Interviewer: The target is an HTH arsR-type domain-containing protein from Verrucomicrobiota: MSQKQSPAALEKIARSFRALSEPTRLMLLQELKAGPMSVNELVEISGLSQANISKQLAVLRDEGFLDREQRGTAAIYSIGDPMVMELCKLMCEGMNRRAKERAIHFSI

The starting nanobody, numbered sequentially along its chain, is: EVQLVESGGGLVQTGDSLRLSCAASGSKAGRGINAWFRQAPGKQRELVARVRSGLPPEYADFAKVRFTISRDTAKQTVYLQMSSLRPEDTAVYYCAVRLLGYDYWGQGTQVTVSS

In silico complex, binder last:
Amino acid sequence: MSQKQSPAALEKIARSFRALSEPTRLMLLQELKAGPMSVNELVEISGLSQANISKQLAVLRDEGFLDREQRGTAAIYSIGDPMVMELCKLMCEGMNRRAKERAIHFSI
Amino acid sequence: EVQLVESGGGLVQTGDSLRLSCAASGSKAGRGINAWFRQAPGKQRELVARVRSGLPPEYADFAKVRFTISRDTAKQTVYLQMSSLRPEDTAVYYCAVRLLGYDYWGQGTQVTVSS
Repeated sequence: MSQKQSPAALEKIARSFRALSEPTRLMLLQELKAGPMSVNELVEISGLSQANISKQLAVLRDEGFLDREQRGTAAIYSIGDPMVMELCKLMCEGMNRRAKERAIHFSI
Repeated sequence: EVQLVESGGGLVQTGDSLRLSCAASGSKAGRGINAWFRQAPGKQRELVARVRSGLPPEYADFAKVRFTISRDTAKQTVYLQMSSLRPEDTAVYYCAVRLLGYDYWGQGTQVTVSS
């Protein structure tokens, strides 16, 4: 009981996970892992609309995962909390381990 | 699609300058994030310089002082101006662009710097 989170705390935690539960936002994190990028660059490499990219970046920034800097007319985004990349890494490692176990079972 | 063709390589002497050109063609020419890479014999391909939008160009440490990347949007061509060339700059130089989730590469141009 003493280790349980309140309903309000659980809602905040869930909101952060929801920010990571979108393929476009995961792609943006993957691209920003290598360093800061402008919105225009992210539009060019993804082929998605500027409106879509800006909306997705805002979701990640609102949760503290990204930082935003205005440089003249360019909006520059970067990884804000490096722990977001560790979370994604853990998820990928777990998924890869489970996929390997299933492949072993079926190939016998 | 994008096709990239490098030119301007050749044999030069230590201390010479050389300008590499990367001409882009195809339906998506002029778009994406352009870069130059190089690969010396027996070594892995490494970044030389990258054009940025909204940020200054990015350079590898060995290139920061001696090389300049630039883009001519009218000609859809990216240049690498190389100055004070050294024998260790000998490599195949590749033009690249990242666009729509893919990396596009030219076939490369050889630069050889003799002592």

Designer: All structures and changes in binding discussed here are computed, not measured.

Interviewer: What does G54Y do in the binder's CDR2?

Designer: The predicted effect is strongly negative. The glycine only grazes the target's R71, A74 and I76, and with tyrosine no reliable complex emerges. The ring may be too bulky there.

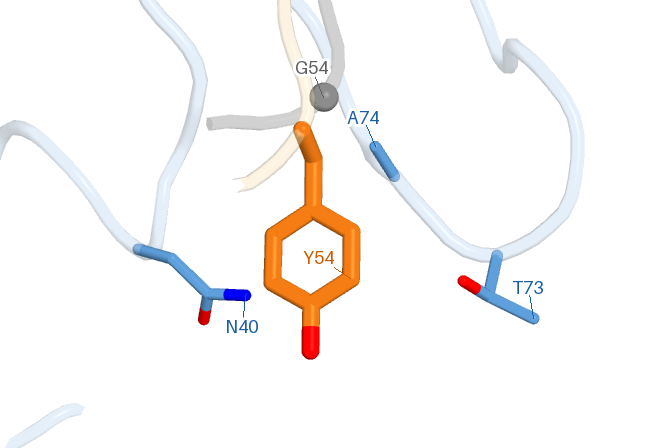
G54Y overlaid on the earlier pose near target N40, T73 and A74, with the old residue gray, the new orange and the target blue. Only one of the repeated predictions is pictured each time, with dashes for its possible hydrogen bonds; the text goes by what most predictions agree on, which may be fewer bonds.

Interviewer: And S53Y with G54M?

Designer: Predicted binding is greatly reduced. S53 lies against the target's E41 and makes backbone hydrogen bonds to it and S38, while this candidate has no dependable placement. Enlarging both neighbours could crowd the loop, though their effects can't be separated.

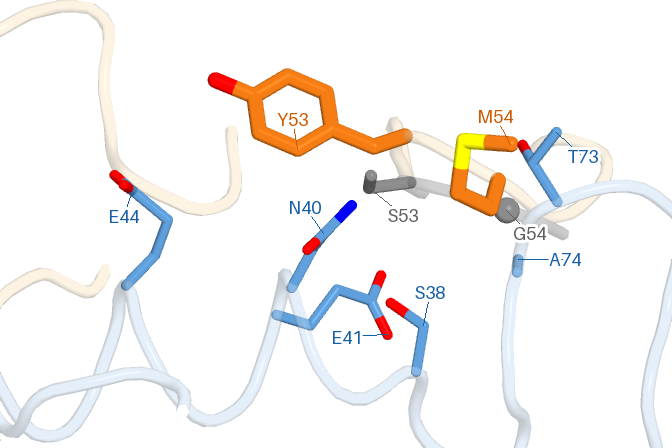
S53Y and G54M overlaid on the earlier pose, near target S38, N40, E41 and E44.

Interviewer: What about R31N and G32K in CDR1, with L99K in CDR3?

Designer: Predicted binding is reduced. In the baseline, R31 forms a salt bridge with the target's E44, G32 makes a backbone hydrogen bond to it, and L99 brushes E44 and I45. The candidate's position is uncertain, so adding lysines near a glutamate appears insufficient.

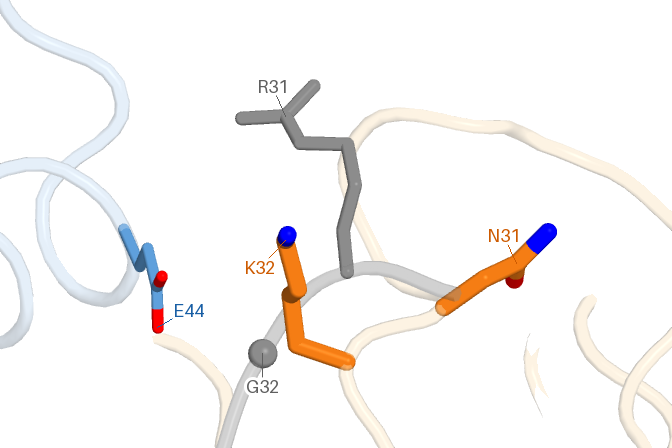
R31N and G32K beside target E44.

Interviewer: How does V51Y in CDR2 fare with Y102Q and D103E in CDR3?

Designer: The predicted effect is positive, and all three enter the baseline. None of the original residues holds a steady contact, and afterwards only Y51 just reaches the target's E41. The contacts don't explain the gain.

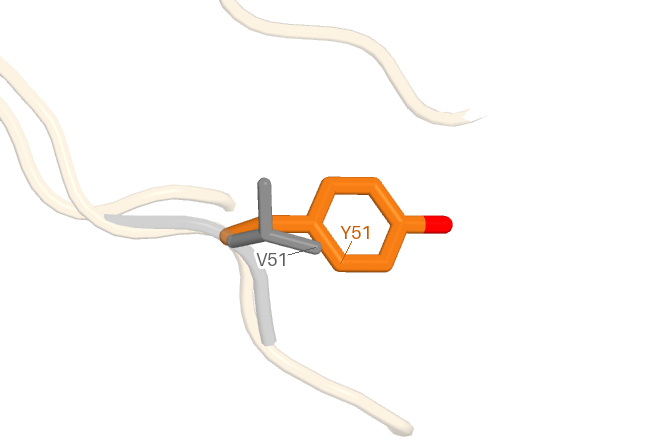
V51Y, with no target residue near enough to draw.

Interviewer: What happens with N34S in CDR1 and S53N?

Designer: Predicted binding is improved, and both carry forward. Position 34 has no steady contact either way. N53 keeps the backbone bonds to the target's S38 and E41, rests against N40 and E44, and hydrogen-bonds to E44. The binder's R31 trades its salt bridge for bonds to the backbone of target E44, I45 and S46, while G32 loses its bond and I33 its contact with E41. Asparagine's amide plausibly suits this polar patch, but N34S may contribute too.

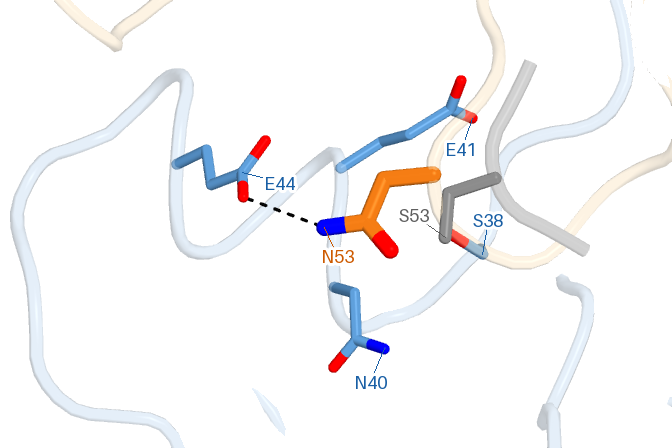
S53N among target S38, N40, E41 and E44.

Interviewer: And G32N alone?

Designer: It has a large negative effect on predicted binding. The glycine skims the target's E44 and I45, and the asparagine version finds no convincing fit. The loop may need glycine's small size or backbone freedom.

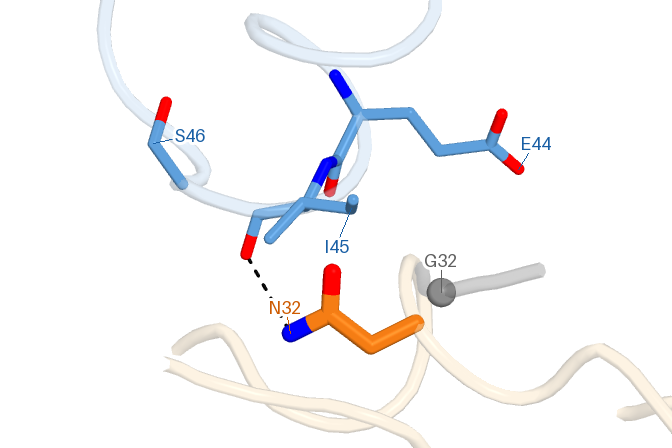
G32N near target E44, I45 and S46.

Interviewer: What if G54Y comes with L55F?

Designer: Predicted binding is sharply reduced. G54 lightly meets the target's S38, A74 and I76, and L55 nestles against M37, R71 and I76. With both rings, the complex is unresolved. G54Y was already costly alone, so this says little about phenylalanine.

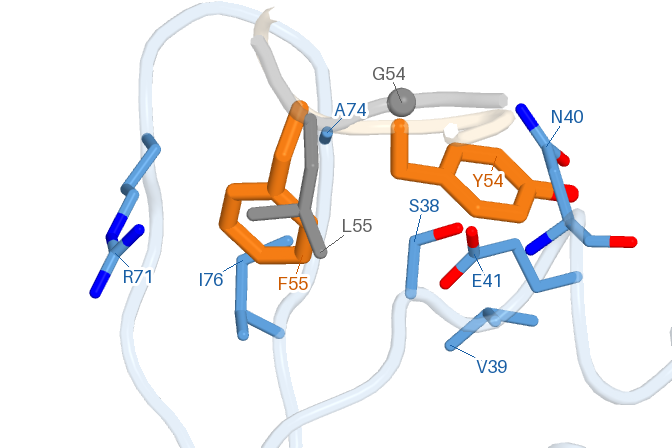
G54Y and L55F overlaid on the earlier pose, near target S38, R71, A74 and I76.

Interviewer: What about L55W by itself?

Designer: Here the predicted effect is heavily negative. Leucine's fit against the target's M37, R71 and I76 gives way to an uncertain arrangement. Tryptophan is hydrophobic too, so size or shape is the likely problem.

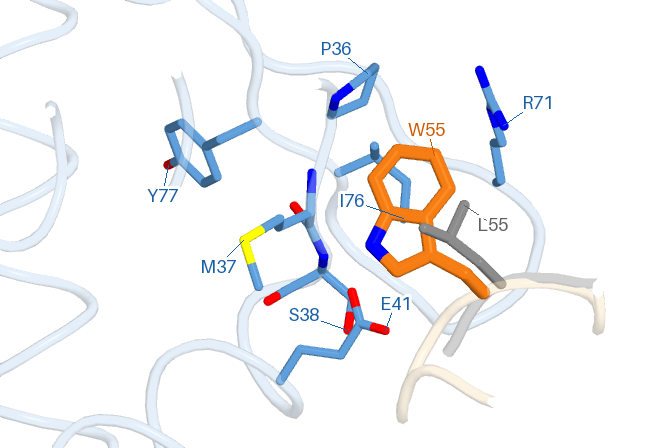
L55W overlaid on the earlier pose, near target M37, R71 and I76.

Interviewer: What does L100V do in CDR3?

Designer: Predicted binding is improved, making this the baseline. Leucine touches the target's M27 and I45. Valine keeps both, adds E31 and S46, and forms a backbone-to-backbone hydrogen bond with I45. The binder's G32 gains a similar bond with target E44, although R31 loses its packing there and its bond to I45. The shorter side chain may let the loop settle closer.

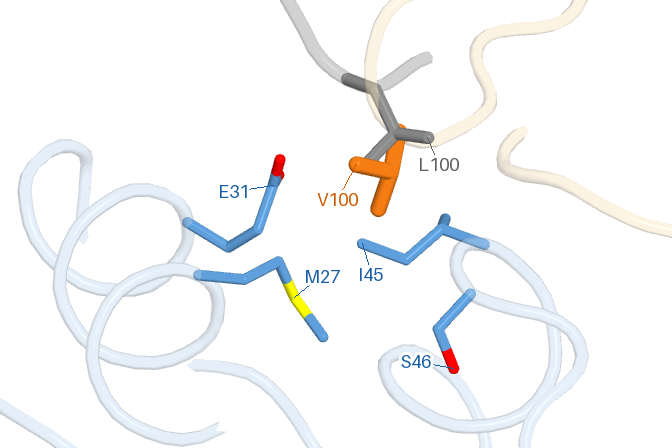
L100V among target M27, E31, I45 and S46.

Interviewer: And the same replacement next door, L99V?

Designer: Predicted binding is essentially unchanged, so L99 stays. Either side chain leans on the target's I45. The binder's R31 loses its bonds to the backbone of target E44 and S46, at no evident cost.

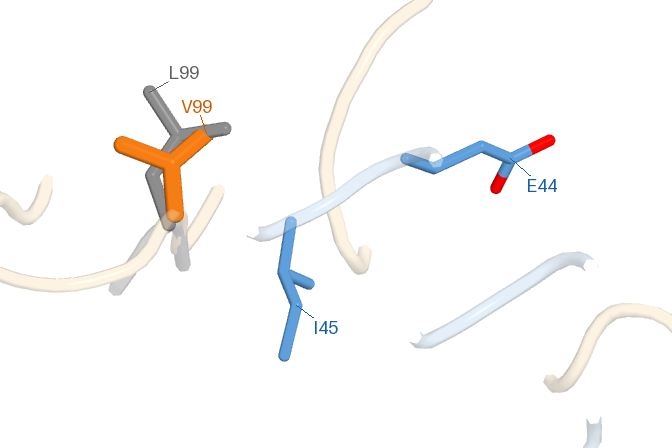
L99V beside target E44 and I45.

Interviewer: How about V100Y?

Designer: The predicted effect is markedly negative. Tyrosine retains the target's M27 and the backbone bond with I45, but gives up packing against E31, I45 and S46. The binder's L99 also leaves I45, and R31 loses its bonds. As with leucine, I infer that a larger side chain seats less well than valine.

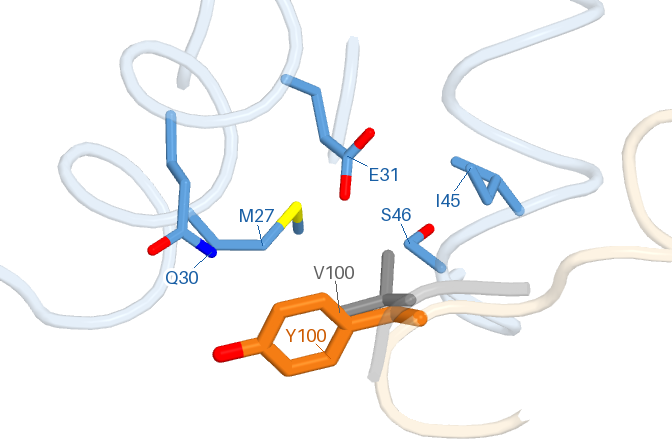
V100Y near target M27, E31, I45 and S46.

Interviewer: What does G32K do on its own?

Designer: Predicted binding is much reduced. Glycine's backbone bonds to that of the target's E44, whereas the lysine candidate can't be placed reliably. Since asparagine also fares poorly, losing glycine probably matters more than charge.

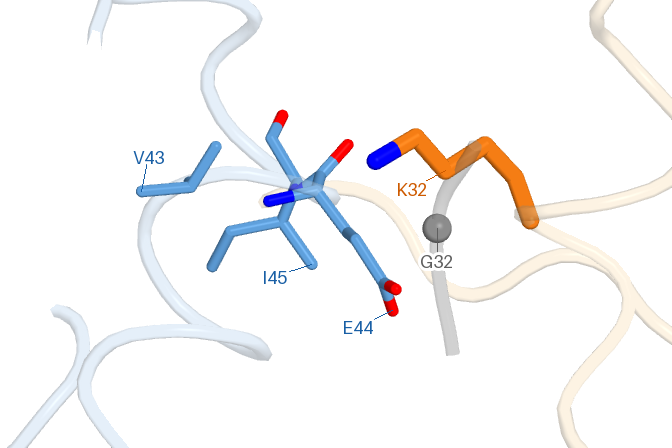
G32K overlaid on the earlier pose, near target V43, E44 and I45.

Interviewer: And N53R together with L55Q?

Designer: The pair's predicted effect is strongly negative. R53 keeps the backbone bonds to the target's S38 and E41, lies along E41 and E44, and forms a salt bridge with E44. Q55 bonds to the backbone of target P36 and still touches I76, but loses M37. The binder's R52 also stops packing against E41. The new polar contacts may not repay the lost packing, though neither replacement is isolated.

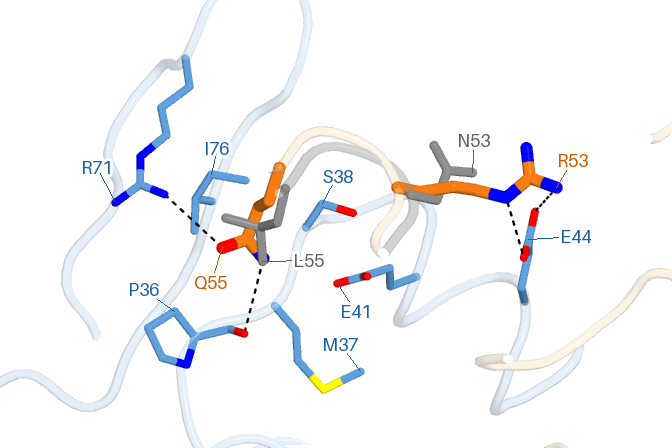
N53R and L55Q near target P36, M37, E41, E44 and I76.

Interviewer: What comes of G54D?

Designer: The predicted effect is roughly neutral, and the baseline keeps glycine. Aspartate hydrogen-bonds to the target's S38 and N40 and sits against S38 and A74, while the binder's N53 gains contact with E41. Meanwhile, binder R31 loses its bond to S46, G32 its bond to E44, and R52 its packing on E41. These changes may cancel, but a short polar side chain seems to fit where tyrosine doesn't.

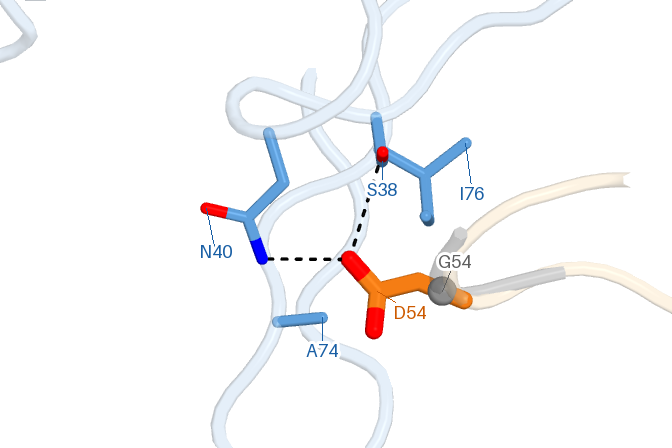
G54D among target S38, N40, A74 and I76.

Interviewer: And L99Q?

Designer: Predicted binding is about unchanged, and leucine remains. Glutamine hardly reaches the target's I45, and the binder's R31 again loses its bonds to E44 and S46. Together with L99V, this suggests a tolerant position.

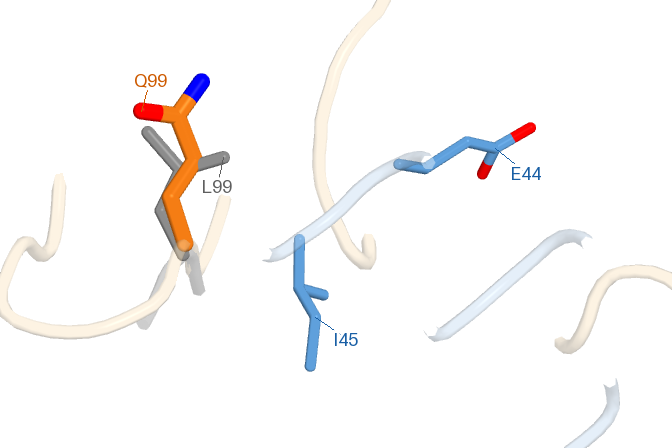
L99Q beside target E44 and I45.

Interviewer: What about R31Y with L55Q?

Designer: Predicted binding is substantially reduced. In the baseline, R31 bonds to the backbone of target E44 and S46, and L55 rests on M37 and I76. This candidate has no trustworthy pose. Both candidates containing L55Q fare badly, which makes it a suspect without proving it responsible.

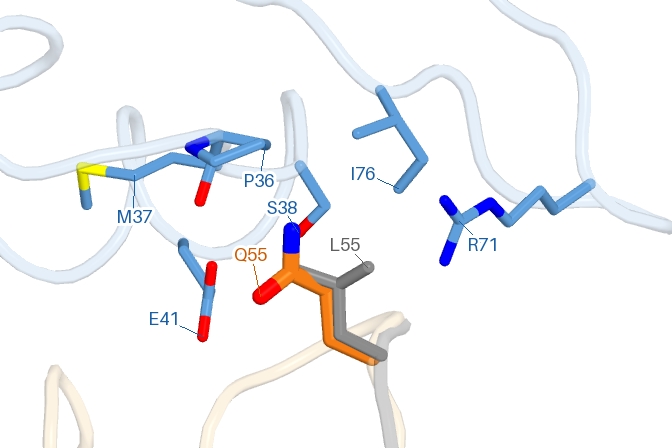
L55Q overlaid on the earlier pose, near target M37, R71 and I76.

Interviewer: Which design comes out best overall?

Designer: The one carrying N34S, V51Y, S53N, L100V, Y102Q and D103E. Its predicted binding is greatly improved over the start, and its interface is modelled with confidence.

Its sequence is: EVQLVESGGGLVQTGDSLRLSCAASGSKAGRGISAWFRQAPGKQRELVARYRNGLPPEYADFAKVRFTISRDTAKQTVYLQMSSLRPEDTAVYYCAVRLVGQEYWGQGTQVTVSS

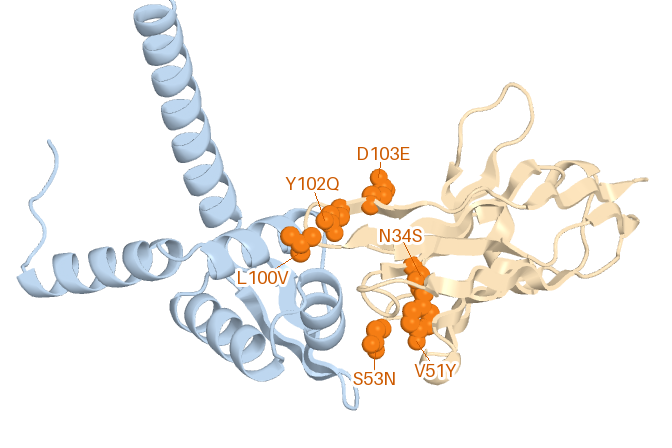
The whole final complex, with the target pale blue, the binder pale orange and side chains that differ from the start as orange spheres.

Interviewer: What does this target want from a binder?

Designer: The predictions favor compact hydrophobic side chains surrounded by polar contacts. The binder's V100 fits against target M27, E31, I45 and S46, its L55 against M37 and I76, and its I33 against E41 and I45. Binder R98, R52 and framework R71 form salt bridges with target E31, E41 and E44 respectively, though those arginines are never varied. The binder's small, polar N53 bonds to S38, E41 and E44, while R31 and G32 engage the target's backbone around E44.

The predictions also favor keeping glycine at binder position 32, and glycine or aspartate at 54, while 99 accepts leucine, valine or glutamine. They argue against tyrosine at 54 or 100, tryptophan at 55 and, less certainly, long or bulky side chains at 53 and glutamine at 55.